The target is a glucuronosyltransferase from Pseudomonadota, possibly a single domain of the enzyme.

Target sequence: MKVFLTVGSMLPFPRLVRAVDAWAARTPQAEVFAQIGDGAETPQNFSSSPMLTPKSYRQHFAEADLVVSHVGMGTVITAAELDRPLLLLPRRPDLGEVTSGHQLATAQWLRDKPGITIAEEAAQLVSLLDAGAWRAGRIDVASHARTDLLQAVRQFIHSS

The starting binder is a helical minibinder of 63 residues: QDEEDFDILEALRILKEVAERQGVSEAAFERAADEFFEAAQKFPNPEDIEDLLKYHIREFKRR

This is the structural model for those sequences.
Amino acid sequence: MKVFLTVGSMLPFPRLVRAVDAWAARTPQAEVFAQIGDGAETPQNFSSSPMLTPKSYRQHFAEADLVVSHVGMGTVITAAELDRPLLLLPRRPDLGEVTSGHQLATAQWLRDKPGITIAEEAAQLVSLLDAGAWRAGRIDVASHARTDLLQAVRQFIHSS
Amino acid sequence: QDEEDFDILEALRILKEVAERQGVSEAAFERAADEFFEAAQKFPNPEDIEDLLKYHIREFKRR
Repeated sequence: MKVFLTVGSMLPFPRLVRAVDAWAARTPQAEVFAQIGDGAETPQNFSSSPMLTPKSYRQHFAEADLVVSHVGMGTVITAAELDRPLLLLPRRPDLGEVTSGHQLATAQWLRDKPGITIAEEAAQLVSLLDAGAWRAGRIDVASHARTDLLQAVRQFIHSS
Repeated sequence: QDEEDFDILEALRILKEVAERQGVSEAAFERAADEFFEAAQKFPNPEDIEDLLKYHIREFKRR
């Protein structure tokens, strides 16, 4: 099973990376590659890089059977585009991982969406990995959009 | 009312399309996507969403 672990930014996410590293140590059939952020602690059980080029990032994303990440909307849209299932752990301000609760709010908004599984804690994320218990299905995080709005924005893009 | 609901996934697809065309780094795209999503949740009016999308698209092209 191929897993792409990405922290979704230059900001390290040790709680997530350590959880996946411990899981990989006892799961030799798992093939993990990780984008871990700038100055991050190097995992012991898989290859990693602080940064990836856009091309390399997309290649790892597209080749993965599962993407494990923080709760970032850039990650969500990339997974939706490439039809890859997500297992997410929100960064927490009370743990000093971010300055605001926006990932926690985003996690509430994403809860129960097809193709998206959100762990509340690192231990739960590891249990989900062990059980293979992430949600299948095509990611669809919106119910409806006005056609005239989308057309106007697409025309703006092409005219500038 | 539901017909006026914002489609955040489609809006983010538009932003990603522009970021790729302009060679915007993955970190810059992730930051813009999170900023867009946070603002869109606070100001979900369709006209405000359109302006917000245009703002981020201009920022990607201005470099």

The site is mostly helical, taking in the target's M73 to E81, H102 to W109 and D148 to I157, along with neighbouring loops. All structures and binding effects here are computed rather than measured, and may be mistaken. Each candidate makes swaps in the reference, the best binder so far. The first reference is the starting design, which has no reliable modelled pose.

## Candidate 1

Following E17->M/V18->L, the binder is predicted to bind about as tightly as the reference. These helix 1 swaps remove a charge and enlarge a nonpolar side chain, but neither version docks convincingly, so there are no contacts to compare. The reference stays.

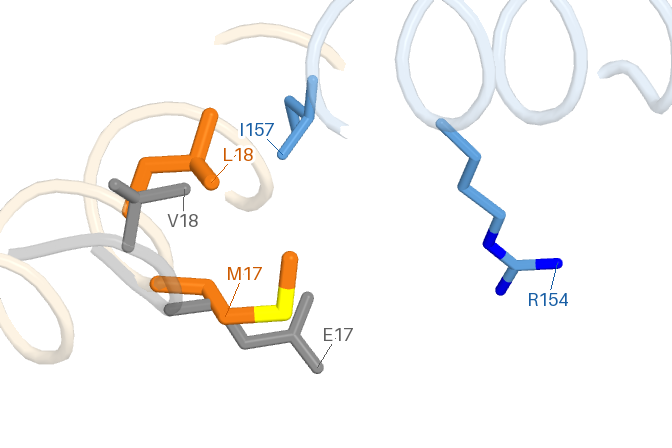
V18->L/E17->M near target R154 and I157, with old side chains gray, new ones orange and target residues blue. Throughout, dashed lines are the polar contacts of just the one model drawn; the text goes by what most predictions agree on, which may be fewer bonds.

## Candidate 2

My read of the prediction for F6->N/D7->R/L9->F is a gain in affinity. A defined pose appears, with binder F9 on helix 1 lying against target M73, I77, W109, V141 and A142, a nonpolar patch that suits an aromatic ring. Binder N6 only grazes target V141 and A142, and binder R7 brushes target L149. No swap is tested alone, and all three carry forward as the new reference.

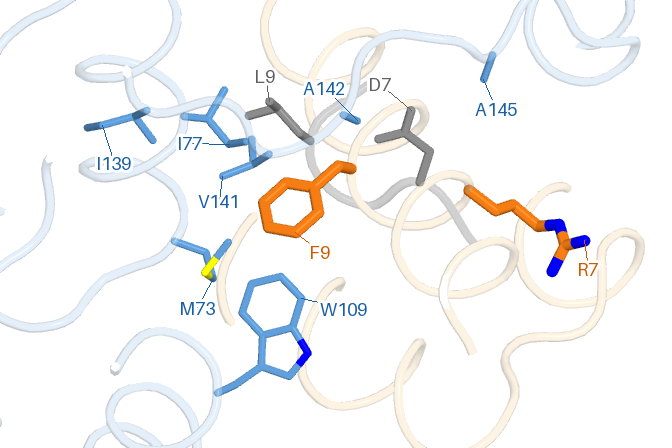
L9->F/D7->R with target M73, I77, W109, V141 and A142.

## Candidate 3

K61->R seems to leave predicted affinity intact. Either basic side chain at this helix 3 position hydrogen bonds to target S160. Binder K16 loses its salt bridge to target E81 at no evident cost. The swap is not kept.

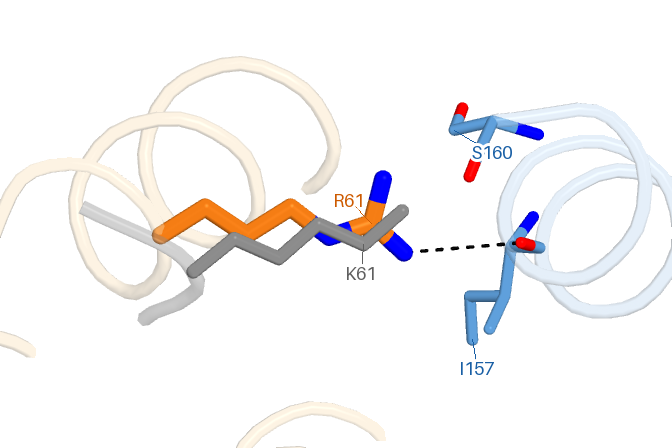
K61->R beside target I157 and S160.

## Candidate 4

The F9->L/A11->L/L12->P variant is expected to associate far less readily than the reference. Binder F9 and L12 both rest on target M73 and I77, while binder A11 skims target L149. After the swaps, no dependable pose remains. Proline is a likely cause, since it lacks the backbone hydrogen bond that helix 1 needs, though the three effects cannot be separated.

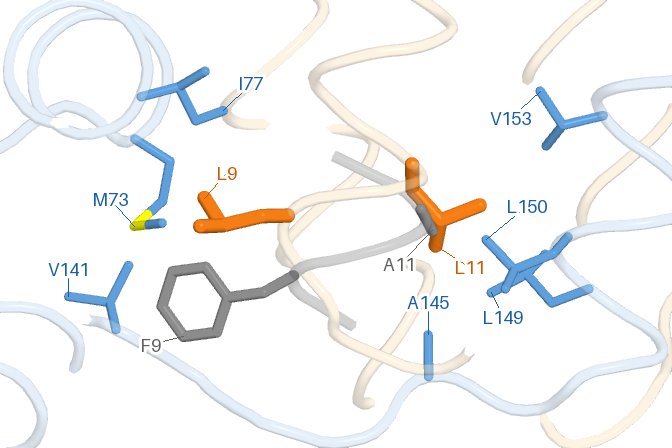
F9->L/A11->L with target M73, I77, V141 and L149.

## Candidate 5

Computed against the reference, E10->N/E38->L is flat for binding. Binder position 10 trades contact with target A145 for contact with S143 and a hydrogen bond to the A142 backbone. On helix 2, leucine meets target H102 just as glutamate does. Nearby, binder E17 pairs with target R146, but binder R13 also nears that positive charge and F9 leaves target A142. These shifts may cancel, and the reference stands.

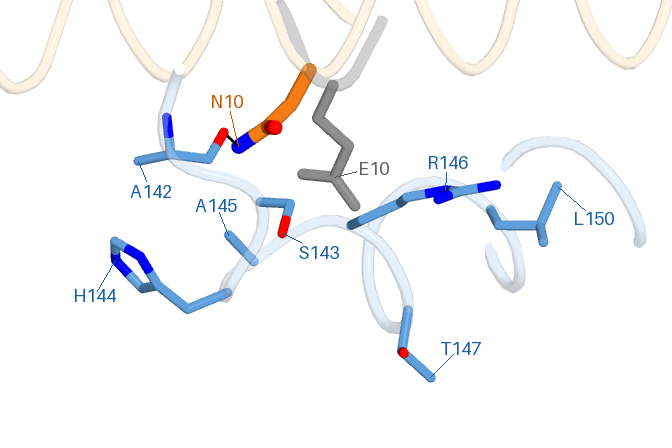
E10->N beside the target stretch from A142 to T147.

## Candidate 6

Following L12->A, the binder is predicted to bind less tightly. Binder L12 covers target M73 and I77, and with alanine the pose becomes uncertain. This lone swap suggests that a methyl group is too short to reach the patch, so leucine stays.

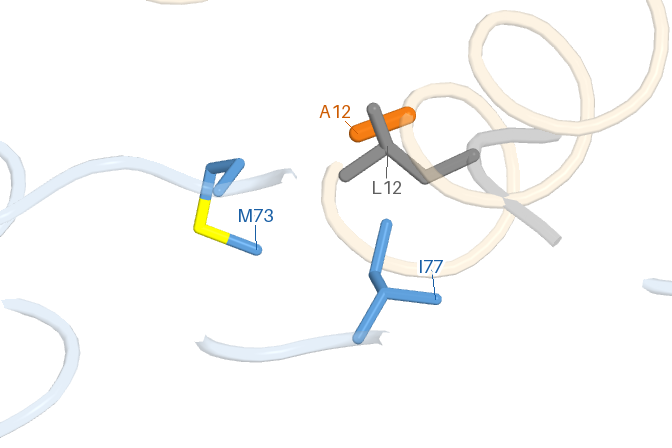
L12->A facing target M73 and I77.

## Candidate 7

For N6->Q, I read the prediction as no real difference. Binder N6 sits at the fringe of target V141 and A142, and the longer glutamine settles against A142. Firmer contact from a polar side chain here appears to add little, and N6 remains.

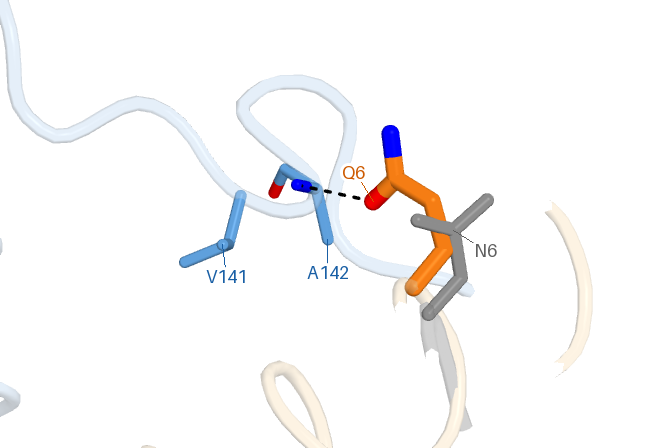
N6->Q next to target V141 and A142.

## Candidate 8

L12->M/K16->R appears to leave modelled affinity unchanged. Methionine preserves the binder's contact with target M73 and I77, consistent with a need for nonpolar bulk at position 12. Binder R16 keeps the salt bridge to target E81 and the contact with I77, loses T78, and still lies near the like charge of target R58. Neither swap is adopted.

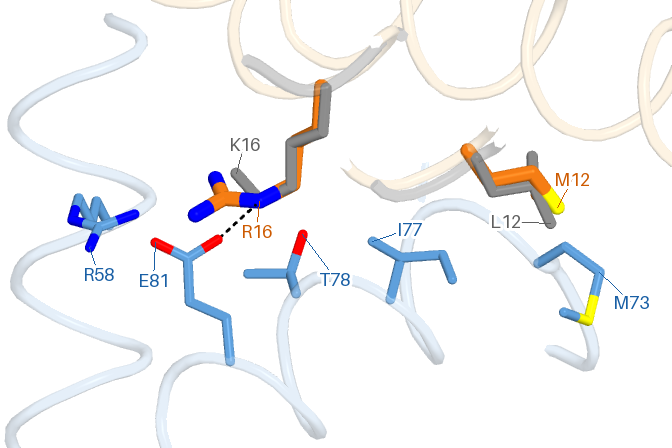
K16->R/L12->M with target R58, M73, I77, T78 and E81.

## Candidate 9

The F9->Y/F29->L/F37->Y variant is predicted to associate less readily than the reference. It alters the ring in helix 1's nonpolar patch and two on helix 2: binder F29, over target G74, and binder F37, against target M73, T106 and W109. The variant has no trustworthy pose. Burying hydroxyls or shrinking position 29 could each be responsible, and all three phenylalanines stay.

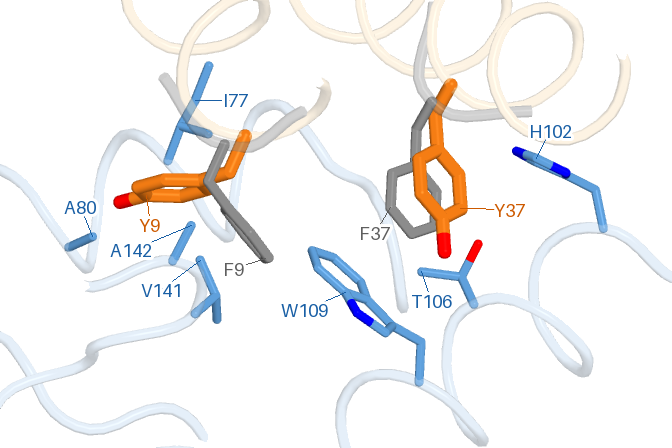
F9->Y/F37->Y with target I77, T106, W109 and V141.

## Candidate 10

E10->L/L12->D/L53->T computes as strongly negative for binding. In the reference, binder E10 touches target A145, L12 covers target M73 and I77, and L53 on helix 3 meets target L149 and V153. The variant no longer docks reliably. A short, charged aspartate is a plausible culprit given the alanine result, but threonine also removes nonpolar bulk from position 53.

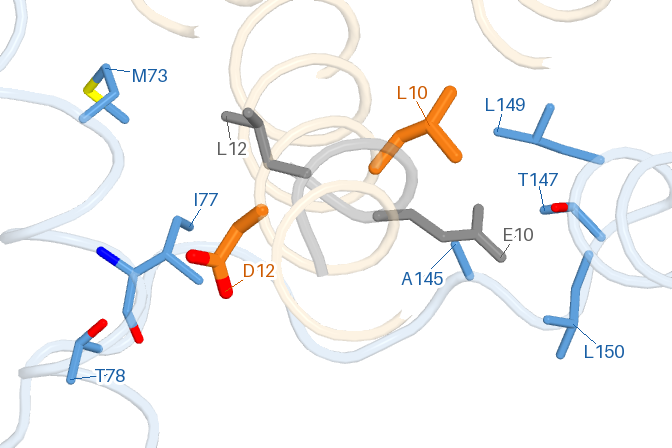
E10->L/L12->D laid onto the earlier design's pose, with target M73, I77, A145 and L149.

## Candidate 11

Following E26->R, the binder is expected to bind more tightly. Glutamate at this helix 2 position rests on target Y57. Arginine keeps that contact and adds hydrogen bonds to target T78 and the G74 backbone, probably helped by its reach and its hydrogen bond donors. Binder E10 and I57 also pick up target L150 and I157, respectively. This becomes the reference.

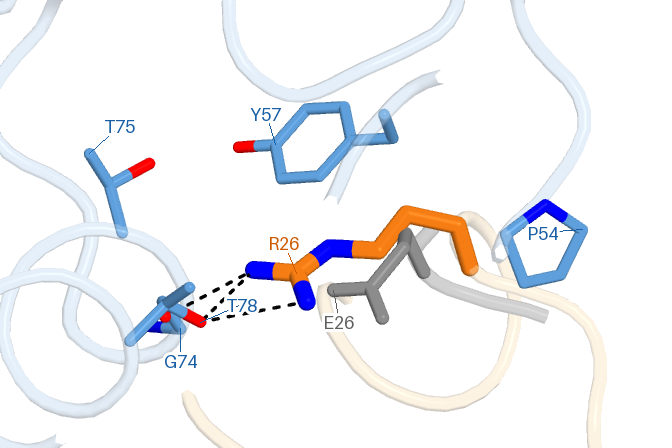
E26->R among target P54, Y57, G74, T75 and T78.

## Candidate 12

My reading of the prediction for I14->R/E17->P is a large loss in affinity. Binder I14 lies against target L150 and R154, and binder E17 forms a salt bridge with R154. The variant yields no credible pose. It would bring a positive charge toward target R154, remove the pairing acid and put proline in helix 1, any of which could hurt. Both swaps are dropped.

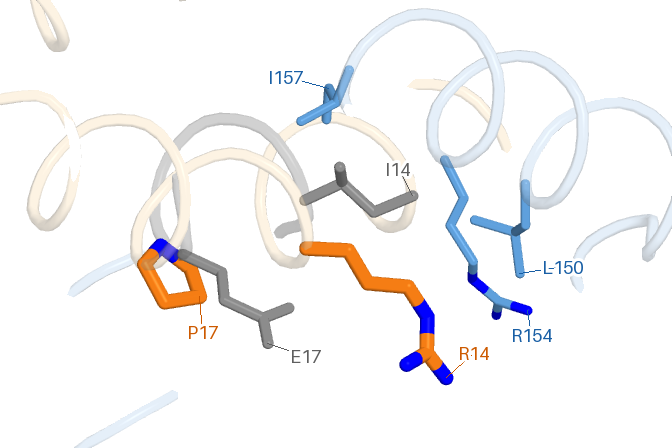
I14->R/E17->P opposite target L150, R154 and I157.

## Candidate 13

F9->L/E50->K seems to enhance predicted affinity. On helix 3, binder E50 lies against target L149 and V153, whereas K50 forms a salt bridge with target D148 and touches A152. Binder L9 keeps target I77, W109 and V141 but gives up M73 and A142, and binder E17 switches from target R154 to R146.

The new charge pair is an appealing explanation, though it is not isolated. Leucine is evidently tolerated at position 9 in this setting, which adds to the suspicion of proline in candidate 4. Both swaps enter the reference.

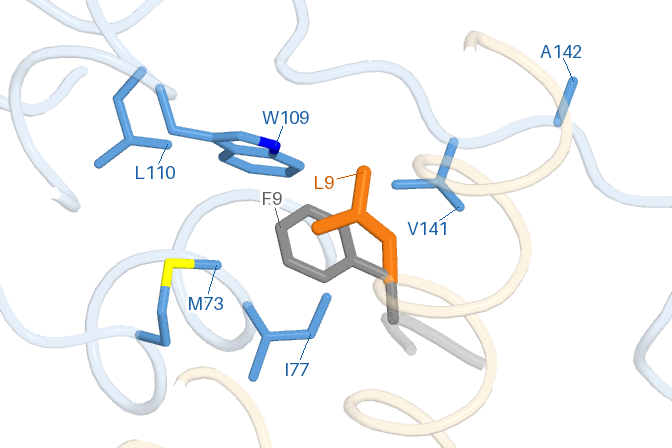
F9->L with target M73, I77, W109, V141 and A142.

## Candidate 14

The D5->A/E30->D/R58->W variant is modelled as associating less readily than the reference. Binder A5 still touches target W109 but cannot make aspartate's hydrogen bond. Binder E30 lies on target G8 and G74, which the shorter D30 scarcely reaches, and binder F29 also leaves G74. Binder W58 meets target F156 as arginine does. The lost bond and looser helix 2 contact may both contribute, and the reference holds.

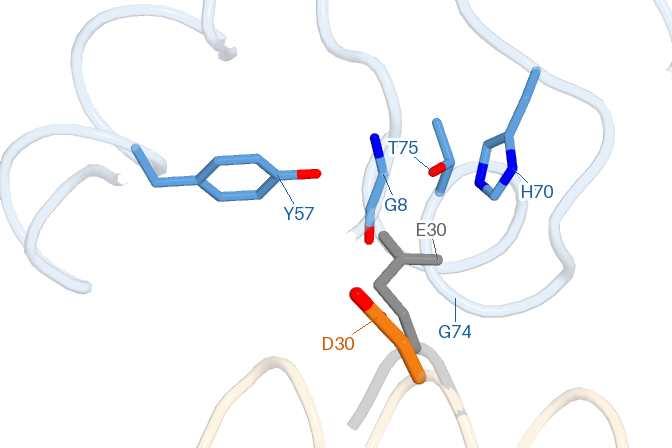
E30->D near target G8, G74 and T75.

## Candidate 15

Computed against the reference, E38->Y/F43->L is positive for binding. Binder Y38 keeps the contact with target H102, perhaps offering its ring a broader surface. Position 43, in a binder loop, has no lasting target contact before or after. Elsewhere, binder R7 gains a salt bridge to target D148, I14 reaches target V153 and R26 reaches target P54. The contacts do not show which swap matters, and both join the reference.

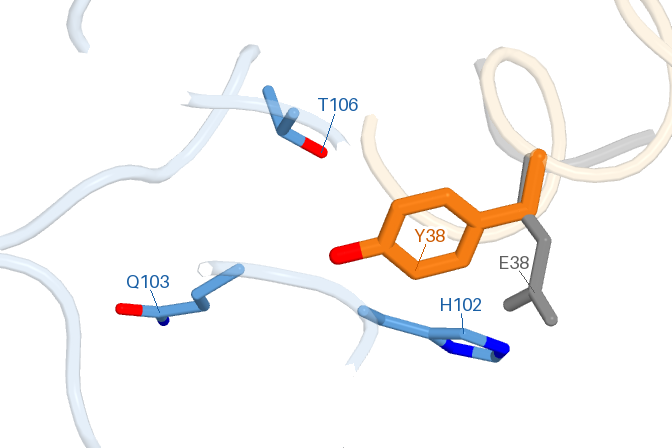
E38->Y beside target H102, Q103 and T106.

## Candidate 16

Following F29->Y/F37->Q, the binder is predicted to bind far less tightly. Binder Y29 still lies on target G74. Binder Q37 keeps target M73 and W109 and hydrogen bonds to T106, while binder I14, R26 and E30 lose target V153, P54 and G8, respectively. A polar amide may be a poor substitute for a buried ring despite its new bond, although the hydroxyl at position 29 could share the blame. Neither swap is kept.

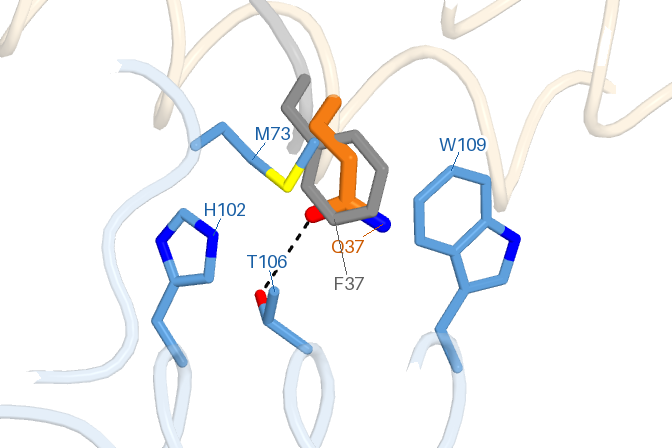
F37->Q with target M73, H102, T106 and W109.

## The resulting design

Candidate 15 is the best overall, with a confident modelled interface and predicted binding far better than the start. Its net changes are F6->N/D7->R/E26->R/E38->Y/F43->L/E50->K, with position 9 back at leucine.

Final sequence: QDEEDNRILEALRILKEVAERQGVSRAAFERAADEFFYAAQKLPNPEDIKDLLKYHIREFKRR

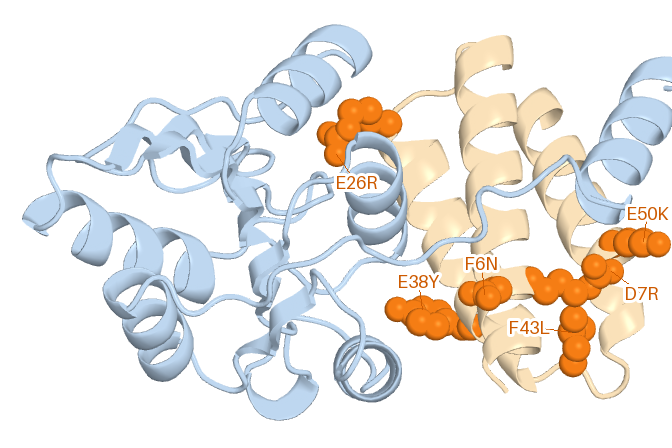
The whole final complex, with the target pale blue, the binder pale orange and side chains that differ from the start as orange spheres.

## What this target wants

The predictions favor nonpolar cover for target M73, I77, W109 and V141. That means leucine or methionine at binder position 12, leucine or phenylalanine at 9, and phenylalanine at 37, kept together with F29 over target G74. Binder I14, L53 and I57 cover a second patch around target L149, V153 and F156.

Around these, the models favor basic side chains at binder 7 and 50 facing target D148, and at 16 facing target E81. Arginine at binder 26 has direct support from a single swap, though the final model shows it against target P54 and Y57 without its earlier hydrogen bonds. Binder D5, E30 and Y38 are worth retaining on weaker evidence from combined swaps, while positions 6 and 61 tolerate conservative changes.

The predictions argue most directly against shortening binder position 12. Combined swaps also warn against proline in helix 1, a positive charge at 14, and polar replacements at 12, 37 or 53, even when one brings a new hydrogen bond.